Editing a nanobody against an archaeal PepSY domain-containing protein

The surface this nanobody covers is built mostly of beta strands, with loops at its margins. It belongs to an archaeal PepSY domain-containing protein and mixes aromatic and aliphatic side chains with polar and charged ones. All structures and outcomes here are computed, and none has been checked by experiment.

Target: MDYEIKFLERDAVEKVEGDEKAKSLIDKNGLVLASAFAMITPDSSVIDRWNVNYFNAETSELTNFLVKGDDVTHIETSKRIHDTEIKPIDMSKITIPVTKILSSAMERSELEFPHETNKIFITLHHNNEYKNECWTITLFSTNLFLYKIKIDAITGKIVSSEMKHLLK

Starting nanobody: QVQLQESGGGLVQPGGSLRLSCAASGSVFLILATGWYRQVPGKERELVATIELFGPPEFADSARGRFTISRGNAKNTVYLQMNNLKPEDTAVYYCWSELLTPSGGGTWGQGTQVTVSS

Here is the predicted structure of the unmutated complex.
């Protein structure tokens, strides 16, 4: 599956925190950076936008911003139920760009995932099990297999991978 | 917007069976986890069963051996099969699900009534 990355996760976070309305909302409510999300589908093979999510620990709410080019849009704020503790992402600890992370994931998937990938979901978050910022890359195949690979965002090391057939 | 809808409740005799469904709609790519809860008026919601995408199902003691939980991932749906129903299973049944969406997070369904009575 071919794709192009025009826009990095770190650039998206910087644009949110540089946007006056979004920064005011974040600061007023004491929000912390919780995740960044992008996807690749058959209809959209270019990463030119990110969803950047902030968490309010007092209300258990997630606030979603969409970043596309220079535009930052507040999409929604919604409750999270049965929370495991959400710890903030520290972007200053992350030096490996998503381009390298995704390349590593796709290389590993060529060995372990013998299915035609048609969707890729890309999430940066703090993983409580590994106690570090982590990329979760999820591949969906046309024949309904799912492949999930977790990569430590600081070291770039693949920490787990697993495959599941969604109909069995 | 993302919604969960329960269905399959109703009136059944003791010893009977019902199959509840929890269906996700809207901009949902996948259900990551689902929990079924039940509530009798005047009491708190009680966990009945859970299923996670990469884990085994788990059950409350009151449900173990009588209920099963499964997923229909092609339909973004989770099922609770309830067998050998007893009058004490009478309650409103709710699902919640953690969902794969751009924002993440989870939501509750509206609830479905299960009544076990002769």

Residues are numbered sequentially along each chain, with no antibody scheme. Each round edits the incumbent, the best design so far, and is judged against it. Edited residues always belong to the binder, whose three variable loops are CDR1, CDR2 and CDR3.

Round 1. Pro102 to Phe, in CDR3, is expected to weaken the complex. The proline rests against the target's Phe37 and Asn51, and its backbone hydrogen-bonds to Asn53. The variant has no reliable placement on the target. Proline restricts the backbone, so replacing it may disturb the loop shape behind these contacts.

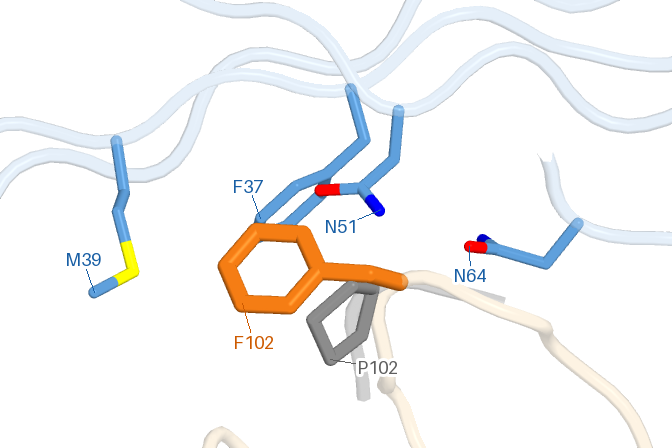
Pro102 to Phe near the target's Phe37 and Asn51, with the old side chain gray, the new one orange and target residues blue. Here and below, any dashes link polar atoms that lie close in one sampled model; the description keeps to bonds found in a majority of the models.

Round 2. Binding after Phe29 to Gly, in CDR1, is predicted to be weaker. The ring lies against the target's Met39 and Phe121, a natural hydrophobic pairing. Glycine removes that cover and loosens the backbone, either of which could explain why the binding mode becomes uncertain.

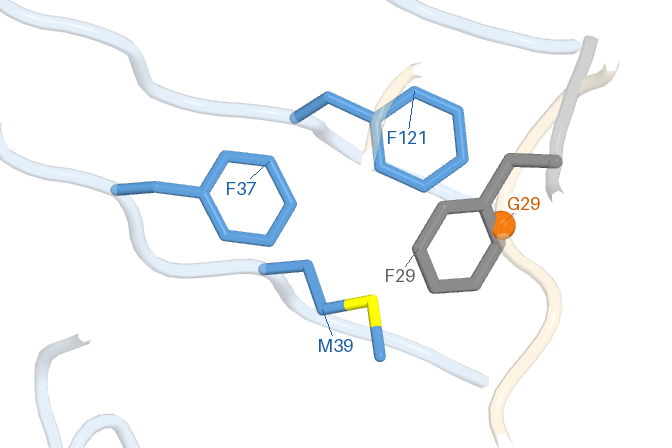
Phe29 to Gly, with the target's Phe37, Met39 and Phe121.

Round 3. The modelled effect of Thr101 to Tyr, in CDR3, is negative. Threonine only grazes the target's Phe37. A tyrosine could in principle stack with that ring, but no dependable complex emerges, perhaps because the loop cannot accommodate it here.

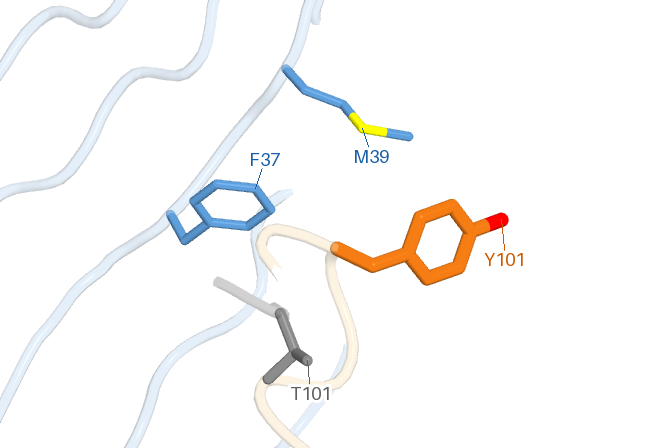
Thr101 to Tyr, with the target's Phe37 and Met39.

Round 4. The Trp96 to Thr substitution, at the base of CDR3, reduces predicted affinity. Tryptophan presses its broad ring against His82 in a target loop. Threonine is probably too short to do likewise, and the binder's position is left unresolved.

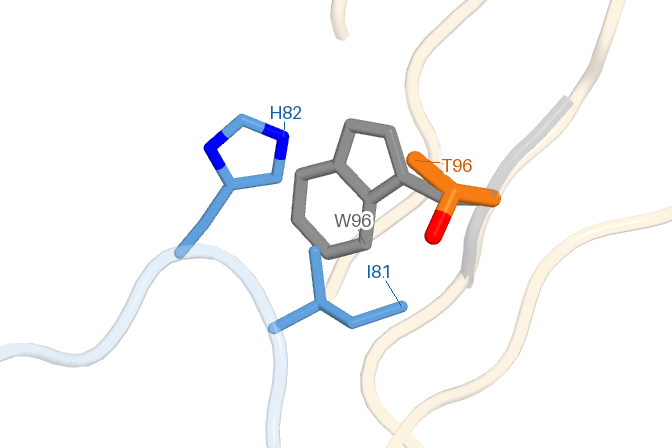
Trp96 to Thr, with the target's Ile81 and His82.

Round 5. With Ser103 to Pro installed in CDR3, the nanobody is expected to be an inferior binder. Serine sits against the target's Asn64, while the variant cannot be placed convincingly. Directly after Pro102, a second proline may constrain the loop too much.

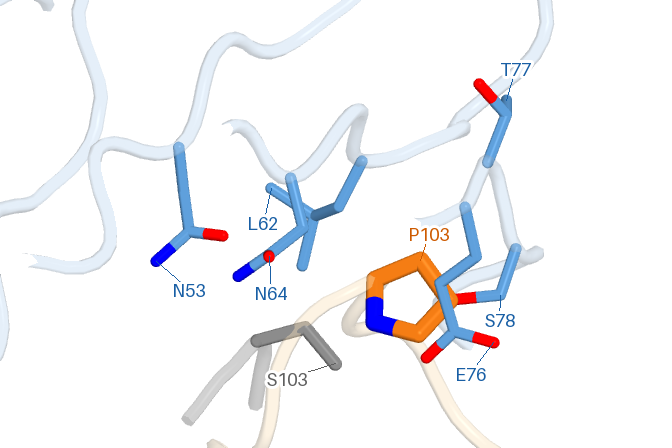
Ser103 to Pro, with the target's Asn53, Leu62 and Asn64.

Round 6. Leu30 to Met in CDR1, with Thr101 to Arg, Ser103 to Ala and Gly105 to Pro in CDR3, is expected to weaken the complex. Apart from Ser103, the old residues merely brush the target: Leu30 at Leu146 and Leu166, Thr101 at Phe37, and Gly105 at Leu62 and Arg80. The modelled fit becomes unreliable, and no single edit can be blamed.

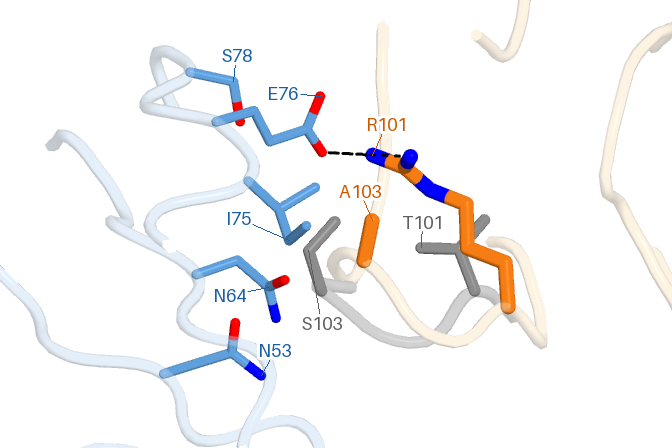
Ser103 to Ala and Thr101 to Arg, with the target's Asn53, Asn64 and Glu76.

Round 7. Binding after Leu53 to Asp, in CDR2, is computed to be weaker. Leucine nestles against the target's Leu146 and Lys164. Aspartate might pair with the lysine, yet no clear arrangement is found. Trading a greasy contact for a charge beside Leu146 plausibly costs more than it returns.

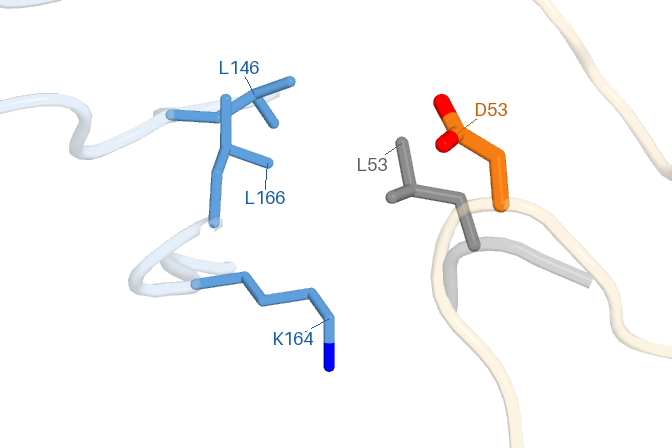
Leu53 to Asp, with the target's Leu146, Lys164 and Leu166.

Round 8. The predicted effect of Glu98 to Thr, in CDR3, is negative. Glutamate has no lasting contact with the target in the incumbent, yet its replacement leaves the docking in doubt. The contacts do not explain this result.

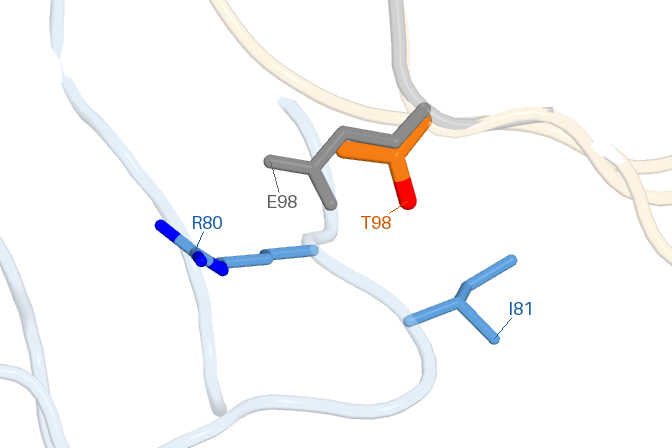
Glu98 to Thr, with the target's Arg80 and Ile81.

Round 9. The Pro102 to Ala substitution lowers expected affinity. Proline's contacts with the target's Phe37, Asn51 and Asn53 give way to an ill-defined complex. Since a small replacement fails as a large one does, this version of CDR3 seems to depend on proline's shape or stiffness.

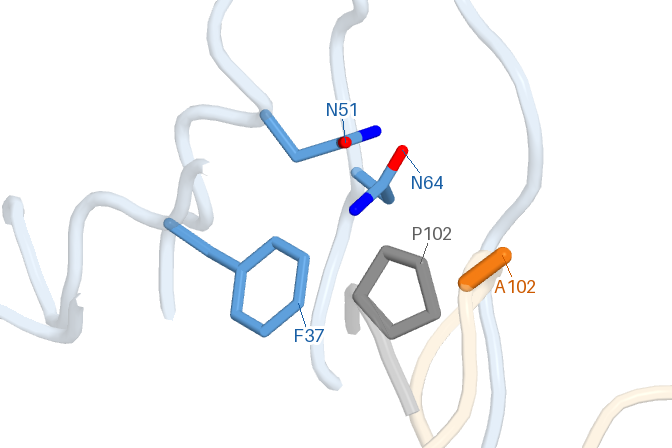
Pro102 to Ala, with the target's Phe37, Asn51 and Asn64.

Round 10. With Thr107 to Val installed at the end of CDR3, the nanobody is predicted to be a superior binder. Neither residue touches the target consistently, so contacts offer no explanation. Swapping a hydroxyl for a methyl may help the binder's own structure. Val107 is carried forward in the new incumbent.

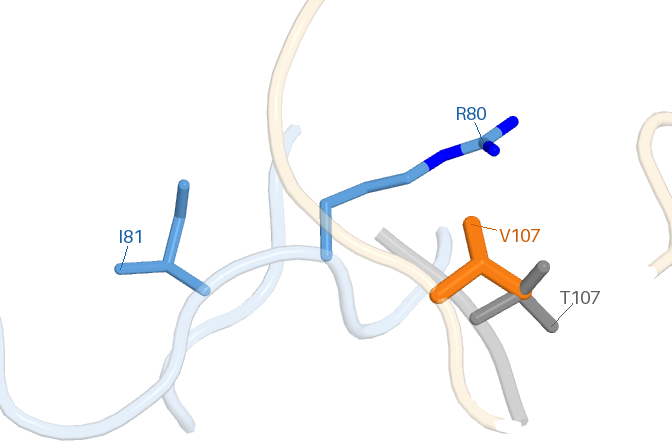
Thr107 to Val, with the target's Arg80 and Ile81.

Round 11. Thr101 to Ile, Pro102 to Tyr, Ser103 to Tyr and Gly104 to Asp, all in CDR3, are together expected to weaken the complex greatly. The old stretch runs across the target's Phe37, Asn51, Asn53 and Asn64, with Gly104 skimming Leu62. The bulkier replacement finds no trustworthy fit, and the edits' separate effects are unknown.

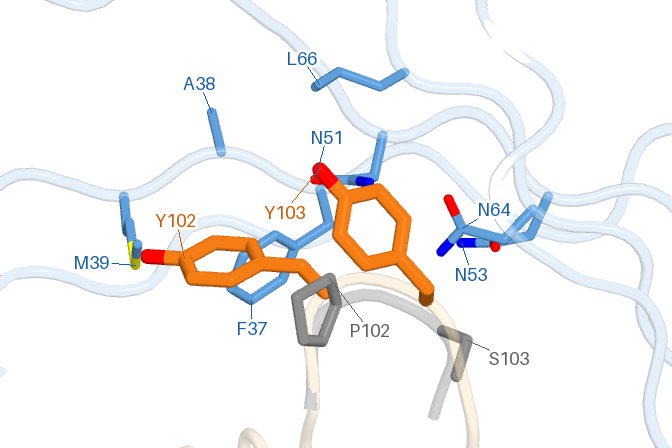
Pro102 to Tyr and Ser103 to Tyr, with the target's Phe37, Asn51, Asn53 and Asn64.

Round 12. Binding after Pro102 to Phe, now alongside Val107, is predicted to be much weaker. Proline still meets the target's Phe37, Asn51 and Asn53 in the incumbent, and the variant again lacks a definite position. Val107 evidently does not compensate for the edit.

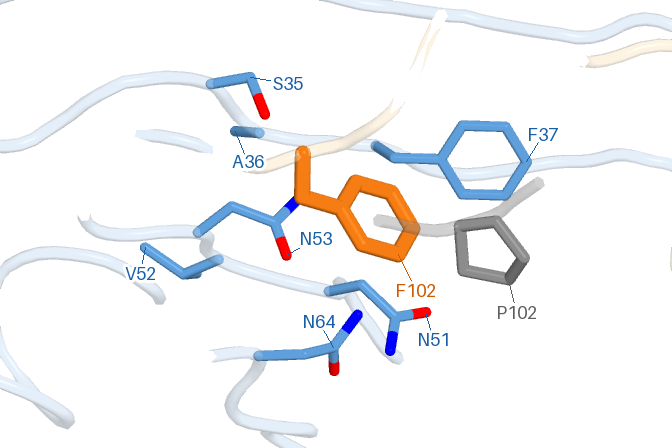
Pro102 to Phe, with the target's Phe37, Asn51 and Asn53.

Round 13. The computed effect of Ser103 to Tyr is strongly negative. The small serine fits beside the target's Asn64, whereas the tyrosine variant cannot be docked with any assurance. Crowding is a plausible cause, and this edit alone could account for the loss in round 11.

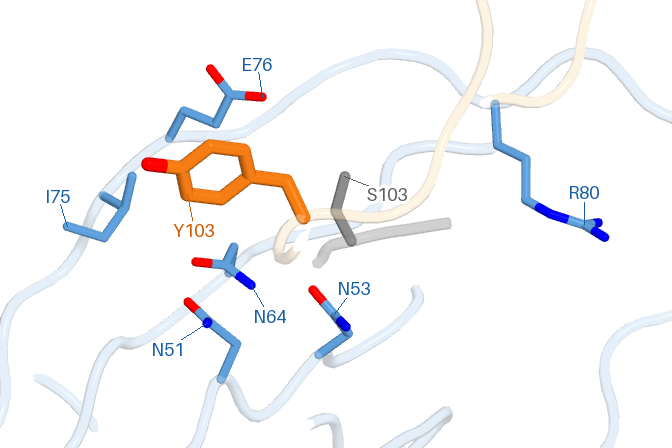
Ser103 to Tyr, with the target's Asn53, Asn64 and Glu76.

Round 14. The combined substitution of Phe29 to Arg, Phe54 to His, Ser103 to Tyr and Gly104 to Ser sharply reduces predicted affinity. Phe29 covers the target's Met39 and Phe121, while Phe54, in CDR2, lies across Leu146, Lys148 and Glu162 through Lys164. Both become more polar, and no credible complex results. Because Tyr103 is harmful by itself, this says little about the other edits.

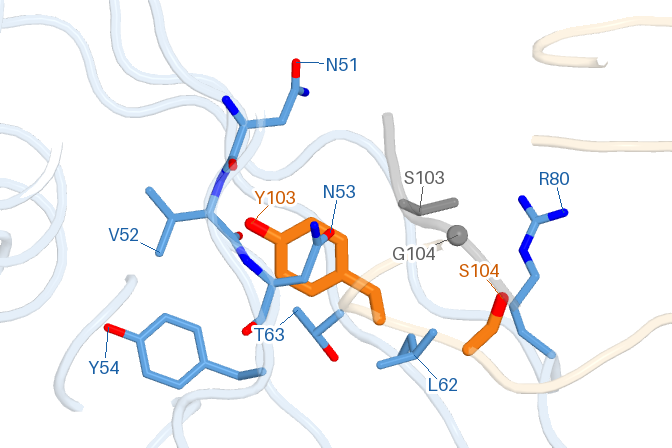
Ser103 to Tyr and Gly104 to Ser, with the target's Asn53, Leu62 and Arg80.

Round 15. With Phe54 to Trp, Thr101 to Lys, Pro102 to Phe and Ser103 to Pro installed, the nanobody is expected to be a superior binder. The binder shifts on the target. Lys101 inherits Pro102's contacts with the target's Phe37 and Asn51 and the backbone hydrogen bond to Asn53. Phe102 lies against Asn53, Leu62, Thr63, Asn64 and Glu76, while Pro103 only skims the surface. Trp54 keeps the old ring's partners except Met163. Elsewhere, the binder's Leu30 gains the target's Phe121, Trp96 gains Ile81, and Leu53 forms a backbone hydrogen bond to Lys164, while Leu30 and Asn73 let go of Leu166. Phe102 and Pro103 each lose when tried alone, so the gain probably depends on the loop reseating as a unit. All four edits are carried forward.

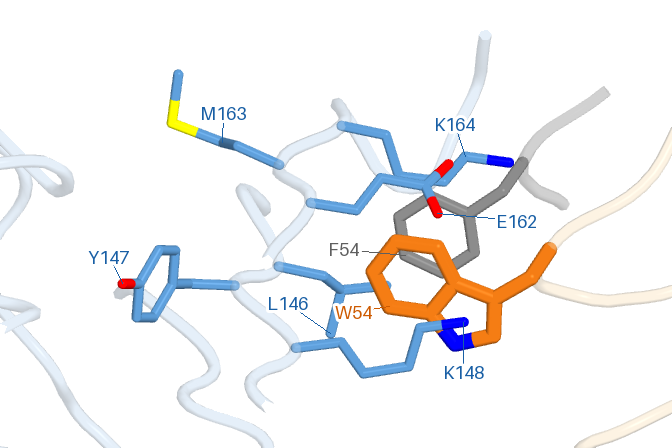
Phe54 to Trp, with the target's Leu146, Lys148, Glu162 and Lys164.

Round 16. Trp54 to Phe, with Leu100 to Phe, Lys101 to Pro and Gly106 to Gln in CDR3, is expected to weaken the complex greatly. In the incumbent, Trp54 covers the target's Leu146 patch, Leu100 meets Phe37 and Phe121, and Gly106 grazes Ser78. The variant has no settled placement. Proline lacks an amide hydrogen and could disrupt Lys101's backbone bond to the target's Asn53, but that edit is not isolated.

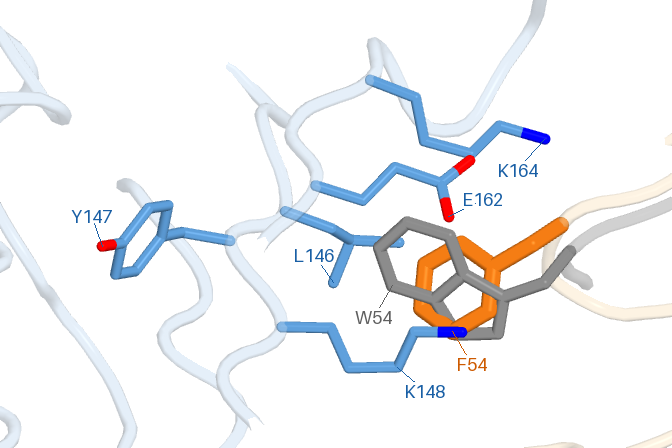
Trp54 to Phe, with the target's Leu146, Lys148, Glu162 and Lys164.

Round 17. Binding after Phe102 to Pro is predicted to be far weaker. Proline probably cannot span the target surface that the ring covers, from Asn53 and Leu62 to Glu76, and it again puts two prolines in a row. The complex becomes uncertain. The preference of rounds 1 and 12 is reversed, so the best residue here appears to depend on its neighbours.

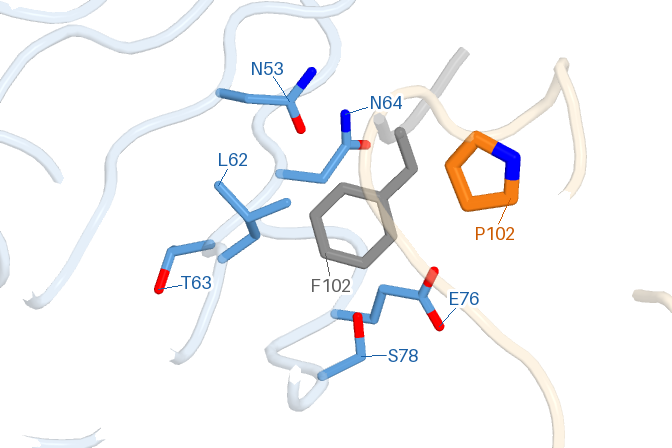
Phe102 to Pro, with the target's Asn53, Leu62, Asn64 and Glu76.

Round 18. The modelled effect of Leu100 to Phe is positive. The ring keeps leucine's contacts with the target's Phe37 and Phe121 and also reaches Phe140, plausibly filling this aromatic cluster better. The binder's Phe29 trades the target's Met39 for Lys119, Trp54 gains Tyr147, and Leu30 leaves Leu146. Phe100 is kept, and its success suggests that round 16 suffers from its other edits or their combination.

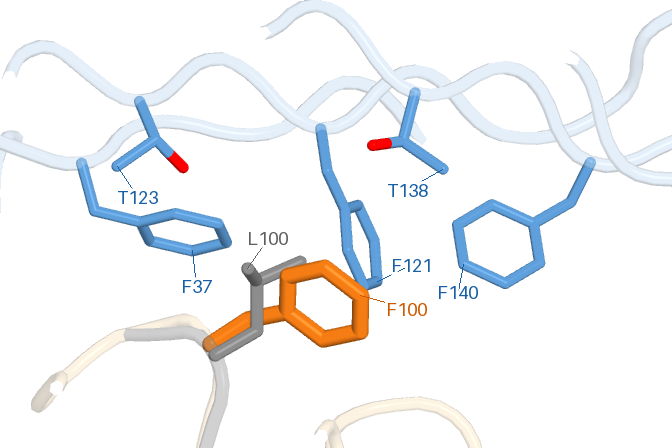
Leu100 to Phe, with the target's Phe37, Phe121 and Phe140.

The best design overall is that of round 18, carrying Trp54, Phe100, Lys101, Phe102, Pro103 and Val107. It is predicted to bind far better than the start, although confidence in its interface is only moderate.

Final nanobody: QVQLQESGGGLVQPGGSLRLSCAASGSVFLILATGWYRQVPGKERELVATIELWGPPEFADSARGRFTISRGNAKNTVYLQMNNLKPEDTAVYYCWSELFKFPGGGVWGQGTQVTVSS

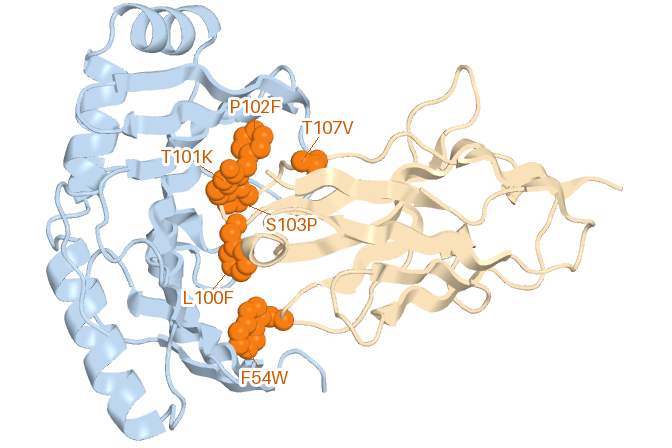
The final complex, with the target pale blue, the binder pale orange and side chains that differ from the start as orange spheres.

The predictions favor hydrophobic cover for the target's Phe37, Met39, Phe121 and Phe140, supplied by the binder's Phe29, Leu30 and Phe100. The patch around the target's Leu146 and Lys164 suits leucine at binder position 53 and a large aromatic at 54. The target's Ile81 and His82 take the broad ring of Trp96, supported by Tyr37 and Trp108 from the binder's framework and a hydrogen bond from Glu98.

Around the target's Asn53, the predictions favor a CDR3 backbone hydrogen bond, best seen with Lys101, Phe102 and Pro103 together. Valine is preferred at binder position 107, for reasons the contacts do not reveal. They argue against shrinking Phe29 or Trp96, putting aspartate at 53, threonine at 98 or tyrosine at 101 or 103, and pairing prolines at 102 and 103. Positions 101 to 103 are best designed as one unit.